Refining a minibinder against a DUF222 domain-containing protein

The target is a DUF222 domain-containing protein from Micrococcales, and the sequence shown may be one domain of it. The site is a mostly helical surface with adjoining loops, where hydrophobic side chains lie among charged ones.

Target sequence: MTMTTTARPASPRLQDPLDAVMRSCLRDDTVWAEVTTTPAGVSQAEHWLKTTASSIDQQLSFRQDDAEIWRLSPLEHRAELIGFLEWRKGALYLKSLCEKRLIDIKRLRTADEERAEKMKALLVRLAQAVVAHEDGLIGNGDLYGVLDLISLPGTDAPTLREYLRSRDGSKD

Starting binder, with 84 residues and three helices: MRRAARRLVSSVFSSLFSFADDLVDEFGLGRRGKRIIYAFIYYLLDNALDDLDDDDDDDEREALERLLERARERIEEADDEEDR

The two are predicted to dock like this:
């Protein structure tokens, strides 16, 4: 519900461009994907989300004191109590959206860590193959097989293998 | 309009680089082994830089370029051991 008391505002106040984008991305996955394309965007989003959730908590604390006073005379403060409950419902919903996106950020970072762990495993396999090759336990074909396995998919540039072969083949 | 999959970030590359330094020491890799390991890291960093958008990420680009320079230095150090 867009509640305006029918008073025509002189002009709507423009929000901070970041604030407008972040509010949109809470429910729009396309905007969210654009915001979180870069690490700087993720960090900026995380800060906004945490600050917004904290601000909601602070406002709940301040308004709870007023609501407790209004409950002592509820017939005299019916409109204030209804307004508080409606605001609280919306505020808690907004906070829950922020918390969901904070979980999404955690998942993005976990995926980065999983890719890094995959690369670390490839480094271990490469180091093992190099040692085995230097010890005479495997031949060049086995070493080149490992180099081929660590090539990035979809690239047609086996540069690492060619670089190593050209250096070995020219001098021993 | 749709966005590409996330690339490895510079902080993750820093962790990977430290792991490679430890790996080189733990396996006792000679100059050839060091060269292979750091050439692979150089390759990954070069691809990450090629994927970076020119419009944003000046700080991320700079961080990746520093790591690329470090990988190059490790390769050159390994090559100098061979020429000794």
């Amino acid at each position: 519900m867009t509640m305006t008391t029918t008073a025509r505002p002189a002009s709507p106040r423009l929000q901070d461009p970041l604030d407008a984008v972040m509010r949109s991305c809470l429910r729009d996955d396309t905007v969210w994907a654009e915001v979180t394309t870069t690490p700087a965007g993720v960090s900026q989003a995380e800060h906004w989300l945490k600050t917004t959730a904290s601000s909601i908590d602070q406002q709940l604390s301040f308004r709870q004191d007023d609501a407790e006073i209004w409950r002592l005379s509820p017939l005299e403060h019916r409109a204030e109590l209804i307004g508080f409950l409606e605001w609280r419902k919306g505020a808690l919903y907004l906070k829950s959206l922020c918390e969901k996106r904070l979980i999404d950020i955690k998942r993005l970072r976990t995926a980065d860590e999983e890719r890094a762990e995959k690369m670390k495993a490839l480094l271990v396999r490469l180091a093992q193959a190099v040692v085995a090759h230097e010890d005479g336990l495997i031949g060049n074909g086995d070493l080149y097989g490992v180099l081929d396995l660590i090539s990035l998919p979809g690239t047609d540039a086996p540069t690492l293998r060619e670089y190593l072969r050209s250096r070995d083949g020219s001098k021993d | 309009m749709r966005r590409a999959a996330r690339r490895l970030v510079s902080s993750v590359f820093s962790s990977l680089f430290s792991f490679a330094d430890d790996l080189v020491d733990e396996f006792g890799l000679g100059r050839r082994g060091k060269r292979i390991i750091y050439a692979f890291i150089y390759y990954l960093l070069d691809n990450a830089l090629d994927d970076l958008d020119d419009d944003d990420d000046d700080d991320e680009r700079e961080a990746l370029e520093r790591l690329l320079e470090r990988a190059r230095e490790r390769i050159e150090e390994a090559d100098d051991e061979e020429d000794r």

All structures and binding changes here are computed, with nothing measured in the lab. Each step makes substitutions in the parent sequence, the best binder so far. Residues belong to the binder unless marked as the target's.

Step 1 is V12I+Y42E, and predicted binding is better than that of the parent sequence. In helix 1, the larger I12 keeps valine's contact with target A116 and also reaches target D112. In helix 2, Y42 had no stable partner, whereas E42 hydrogen-bonds to target Y163 and forms a salt bridge with target R167. An acid plausibly suits this basic spot, though either substitution could supply the gain. Both are carried forward.

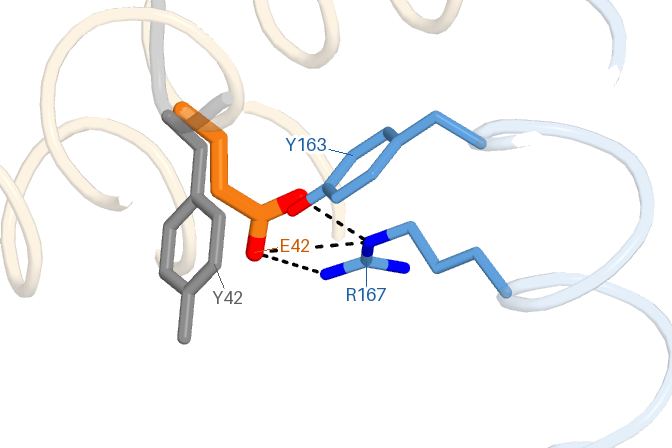
Y42E beside target Y163 and R167, with the old side chain gray, the new one orange and target residues blue. Each close-up shows one of several predicted models, with close polar atoms joined by dashes; the text counts only contacts that most of the models share.

In step 2, incorporating R32L+E42S+Y43A+D79N is not expected to alter affinity appreciably. S42 gives up the salt bridge, and its neighbor A43 loses tyrosine's hydrogen bonds to the backbone of target L152 and P158. Positions 32 and 79 were only marginally engaged. New packing, of L29 on target A127 and V130 and of I36 on target L147, may compensate. The parent sequence stays.

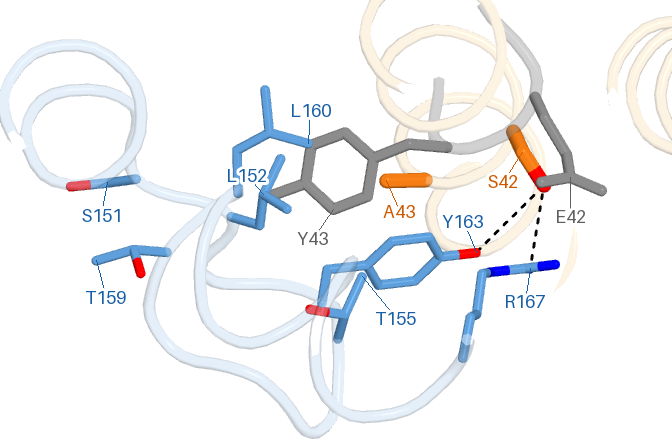
Y43A and E42S near target L152, L160, Y163 and R167.

Modelled affinity after step 3, R7L+I37R, stands far below that of the parent sequence. In helix 2, I37 rested against target L123, L126 and A127, and R37 retains only target L123. Placing a charge in this hydrophobic patch is the likely cost, although L7 also changes its contacts, reaching target R115 and L152. Neither is kept.

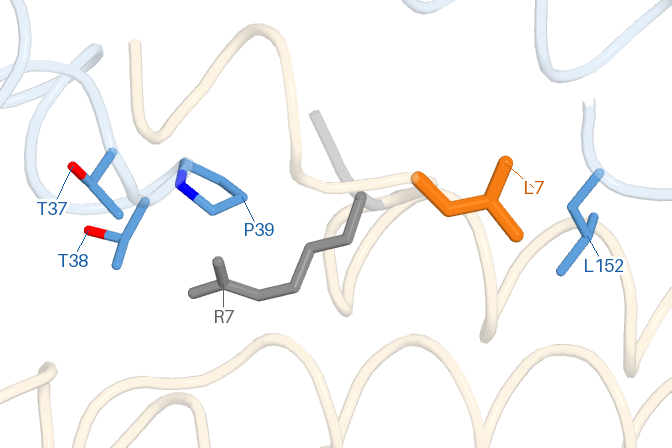
R7L with target T37, T38, P39 and L152.

With V9L+R32E in step 4, the binder is predicted to grip the target about the same. L9 lies against target P39, as valine did. R32 only grazed target H133, N140, L143 and Y144, so little seems to be lost when E32 makes no lasting contact. The pair is set aside.

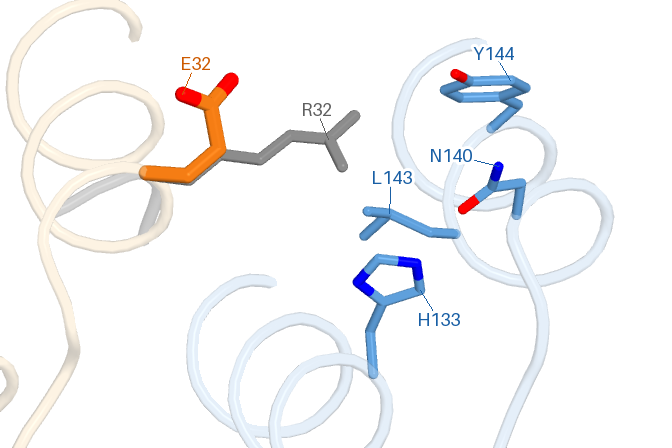
R32E near target H133, N140, L143 and Y144.

In step 5, the computed outcome of R7A+F27Y+L29Y+I41V is essentially no change. In the loop after helix 1, Y29 turns a glancing contact into packing on target A127, V130, V131 and E134, and near the N-terminus A7 meets target P39. However, Y27 loses target A127 and Q128, and the shorter V41 no longer reaches target L123. Gains and losses may cancel, and the parent sequence remains.

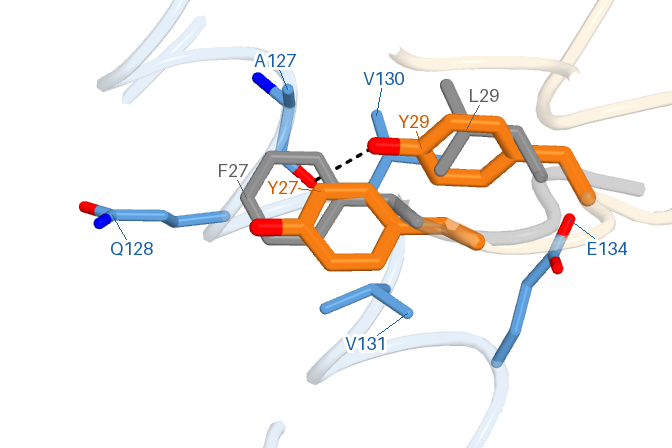
L29Y and F27Y beside target A127, Q128, V130, V131 and E134.

Step 6 is A39V+F40M+E42D+N47V, all in helix 2, and predicted binding is worse than that of the parent sequence. M40 touches the same hydrophobic cluster as F40: target L122, L123, L126, I150 and L160. D42 keeps its hydrogen bond and salt bridge but packs less on target R167, V39 adds target Y163, and V47 stays on target L152. A flexible methionine may fill the cluster less well than a ring, but the contacts do not clearly explain the loss. The set is dropped.

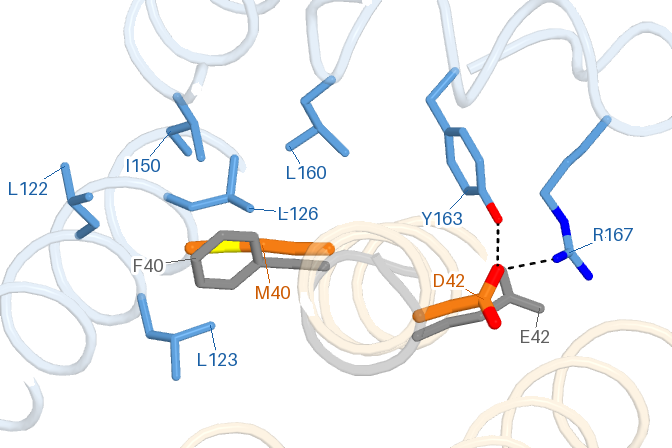
F40M and E42D with target L122, L123, L126, I150, L160, Y163 and R167.

In step 7, incorporating G33K+I36M is expected to reduce affinity sharply. Both helix 2 residues gain contact: K33 presses on target V130 and E134, and M36 adds target L126. Elsewhere, A20 and I41 lose target L123, and F27 loses target Q128. The longer side chains may be shifting the binder against the target helix, so more local contact need not mean a better fit. The parent sequence is retained.

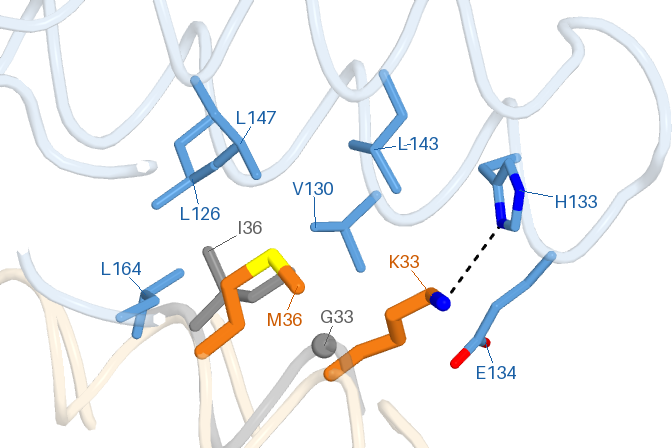
I36M and G33K among target L126, V130, E134 and L164.

Modelled affinity after step 8, S15Y+F27Y+L29H+L44F, stands level with that of the parent sequence. Y15 preserves the hydrogen bond to target K120, and F44 extends from target M119 to target I150 and L152. Possibly offsetting this, Y27 again holds only target V131, and H29 finds no steady partner. None is carried forward.

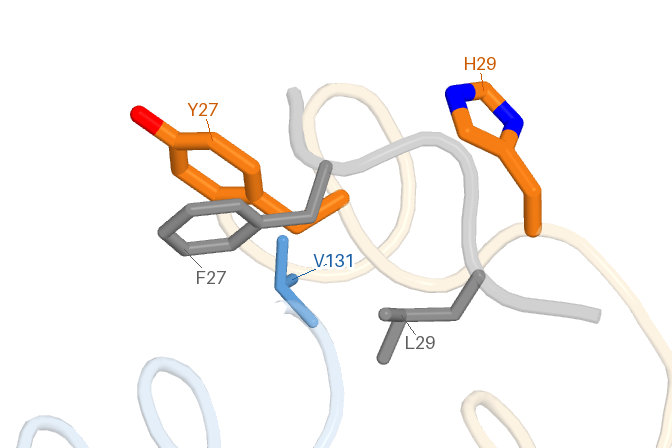
F27Y and L29H near target V131, with the old binder laid onto the new pose.

With R3Q+D53P in step 9, the predicted grip is about the same. Neither loop position has a stable target contact before or after, which fits the result. The parent sequence stays.

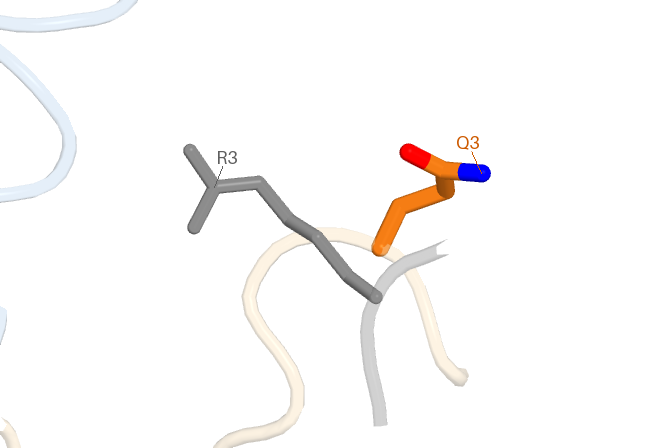
R3Q, with the old binder laid onto the new pose and no target residue close enough to draw.

In step 10, the computed outcome of S15E+G33H+R35Y+D46F is no real change. Y35 removes a positive charge near target R167 and K171, trading a salt bridge with target D168 for hydrogen bonds to target R167 and D168. H33 packs against target V130 and E134 and hydrogen-bonds to target H133, so bulk at position 33 can be tolerated. Meanwhile, E15 and F46 lose hydrogen bonds to target K120 and Y163, respectively. The trade appears even and is not adopted.

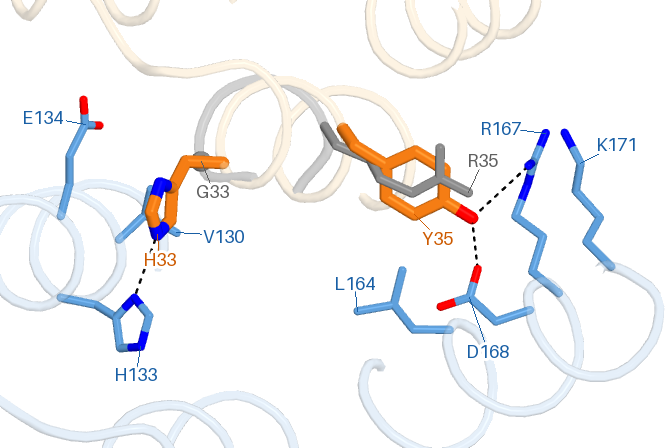
R35Y and G33H with target V130, H133, E134, R167, D168 and K171.

Step 11 is R3Y+G30E, and predicted binding is on par with that of the parent sequence. Both sit in loops. Y3 merely brushes the target, while E30 loses glycine's backbone hydrogen bond to target E134, which seems dispensable here. Neither is kept.

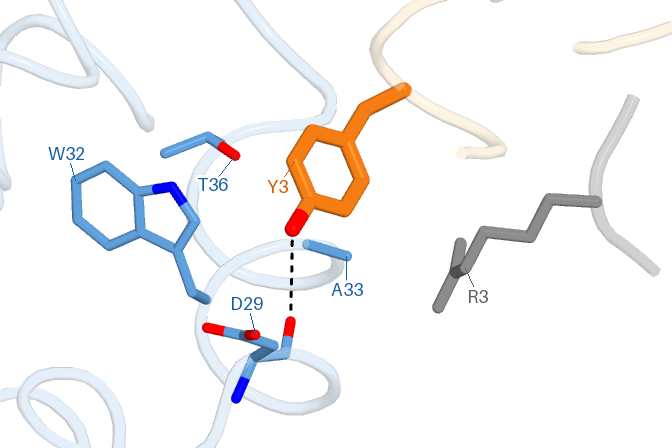
R3Y near target D29, W32, A33 and T36, with the old binder laid onto the new pose.

In step 12, incorporating I36L+I37Y is expected to reduce affinity. L36 leaves target V130 for target L143 and L147. Y37 keeps isoleucine's partners and adds a hydrogen bond to the backbone of target L123, but S15 loses its bond to target K120. Together with steps 3 and 7, this suggests that the patch prefers the compact, branched shape of isoleucine, although neither position is changed alone. The pair is discarded.

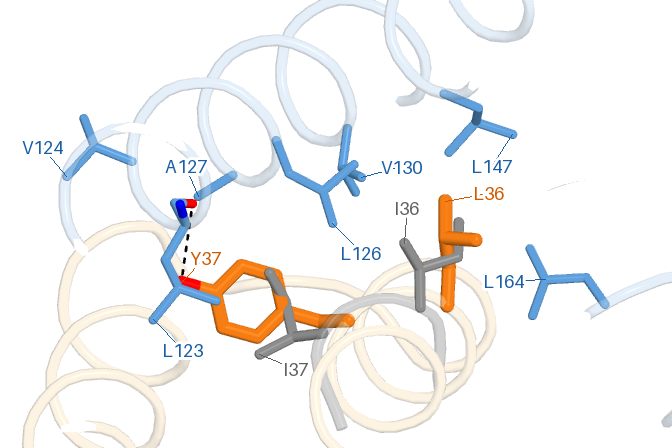
I36L and I37Y against target L123, L126, A127, V130, L147 and L164.

Modelled affinity after step 13, L8V+Y43F, stands level with that of the parent sequence. The smaller V8 loses target R115. F43 lacks the hydroxyl and makes no hydrogen bonds to the target backbone, yet its ring still lies against target L152, P158, L160 and Y163. As in step 2, those bonds appear nonessential. The parent sequence remains.

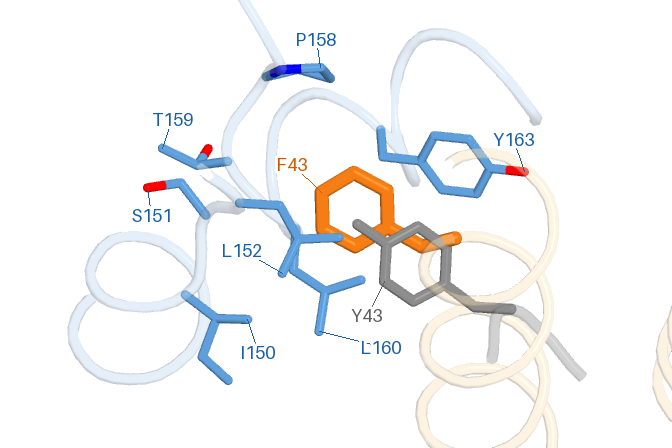
Y43F beside target S151, L152, P158, L160 and Y163.

With V9L+F19E in step 14, the binder is predicted to grip the target better. In helix 1, position 9 moves from target P39 to target R115, while R6 and L8 leave that arginine, ending the like-charge approach by R6. E19 keeps target L123 but loses phenylalanine's packing on target K120 and V124. F13, L23 and L29 gain target M119, A127 and V130, respectively, suggesting that the helix settles differently. V9L brought no gain alongside R32E, so F19E or the combination may be responsible. Both enter the parent sequence.

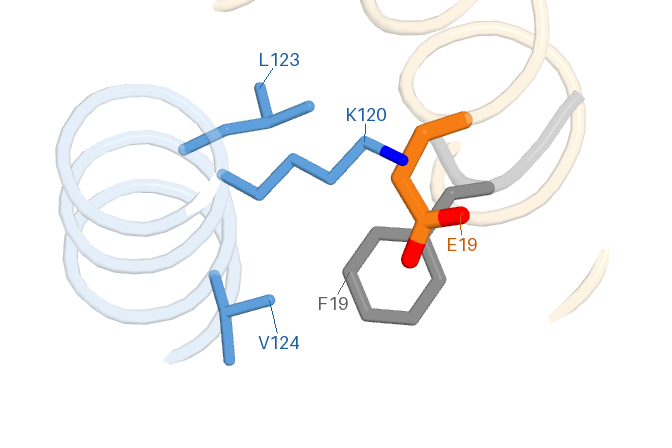
F19E beside target K120, L123 and V124.

In step 15, the computed outcome of A4P+L8R+S11R+D51E is an improvement. L8 lay against target T37 and T38, whereas R8 rests on target P39 and forms a salt bridge with target D112. In helix 2, the longer E51 makes a salt bridge with target R115 that aspartate did not, and L44 gains target M119. P4 and R11 have no lasting contacts. The complementary charges are a plausible cause, though no substitution is isolated. All four are kept.

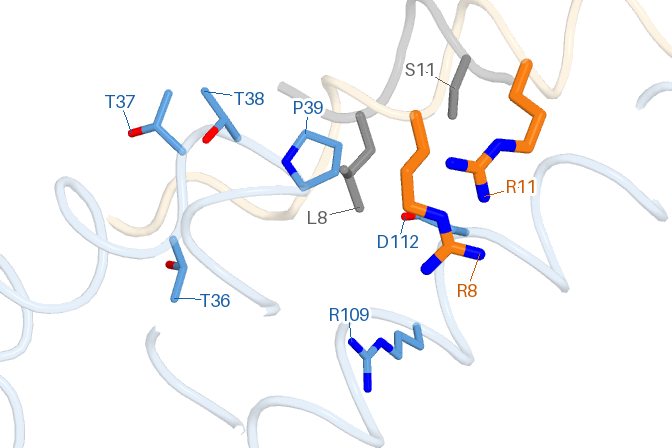
L8R and S11R near target T37, T38, P39 and D112.

The best design overall carries A4P+L8R+V9L+S11R+V12I+F19E+Y42E+D51E. It is predicted to bind far better than the start, with a confidently modelled interface.

Final sequence: MRRPARRRLSRIFSSLFSEADDLVDEFGLGRRGKRIIYAFIEYLLDNALDELDDDDDDDEREALERLLERARERIEEADDEEDR

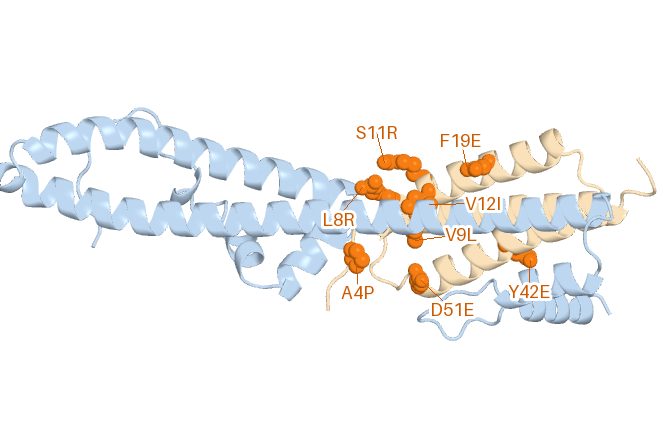
The final complex, with the target pale blue, the binder pale orange and side chains that differ from the start as orange spheres.

The predictions favor a hydrophobic center built from binder helices 1 and 2. F13, L16, A20, L23 and F27 follow the target helix from M119 to V131, with I12 nearby on target A116. Isoleucines at 36 and 37 and phenylalanine at 40 cover the patch around target L126. At the edges, the favored designs match the target's charges: R8 faces target D112, E51 faces target R115, and E42 faces target R167, although that last pairing can be lost without a net predicted cost.

The predictions argue against a charge or large ring at 37, against reshaping 36 or 40, and against K33 combined with M36, with the caution that each was tried alongside other substitutions. Changes at loop positions 3, 29, 30 and 53 bring no predicted benefit in the combinations tried. Overall, the models favor preserving the fit of I36, I37 and F40 while adjusting helix 1 packing and adding complementary charges around them.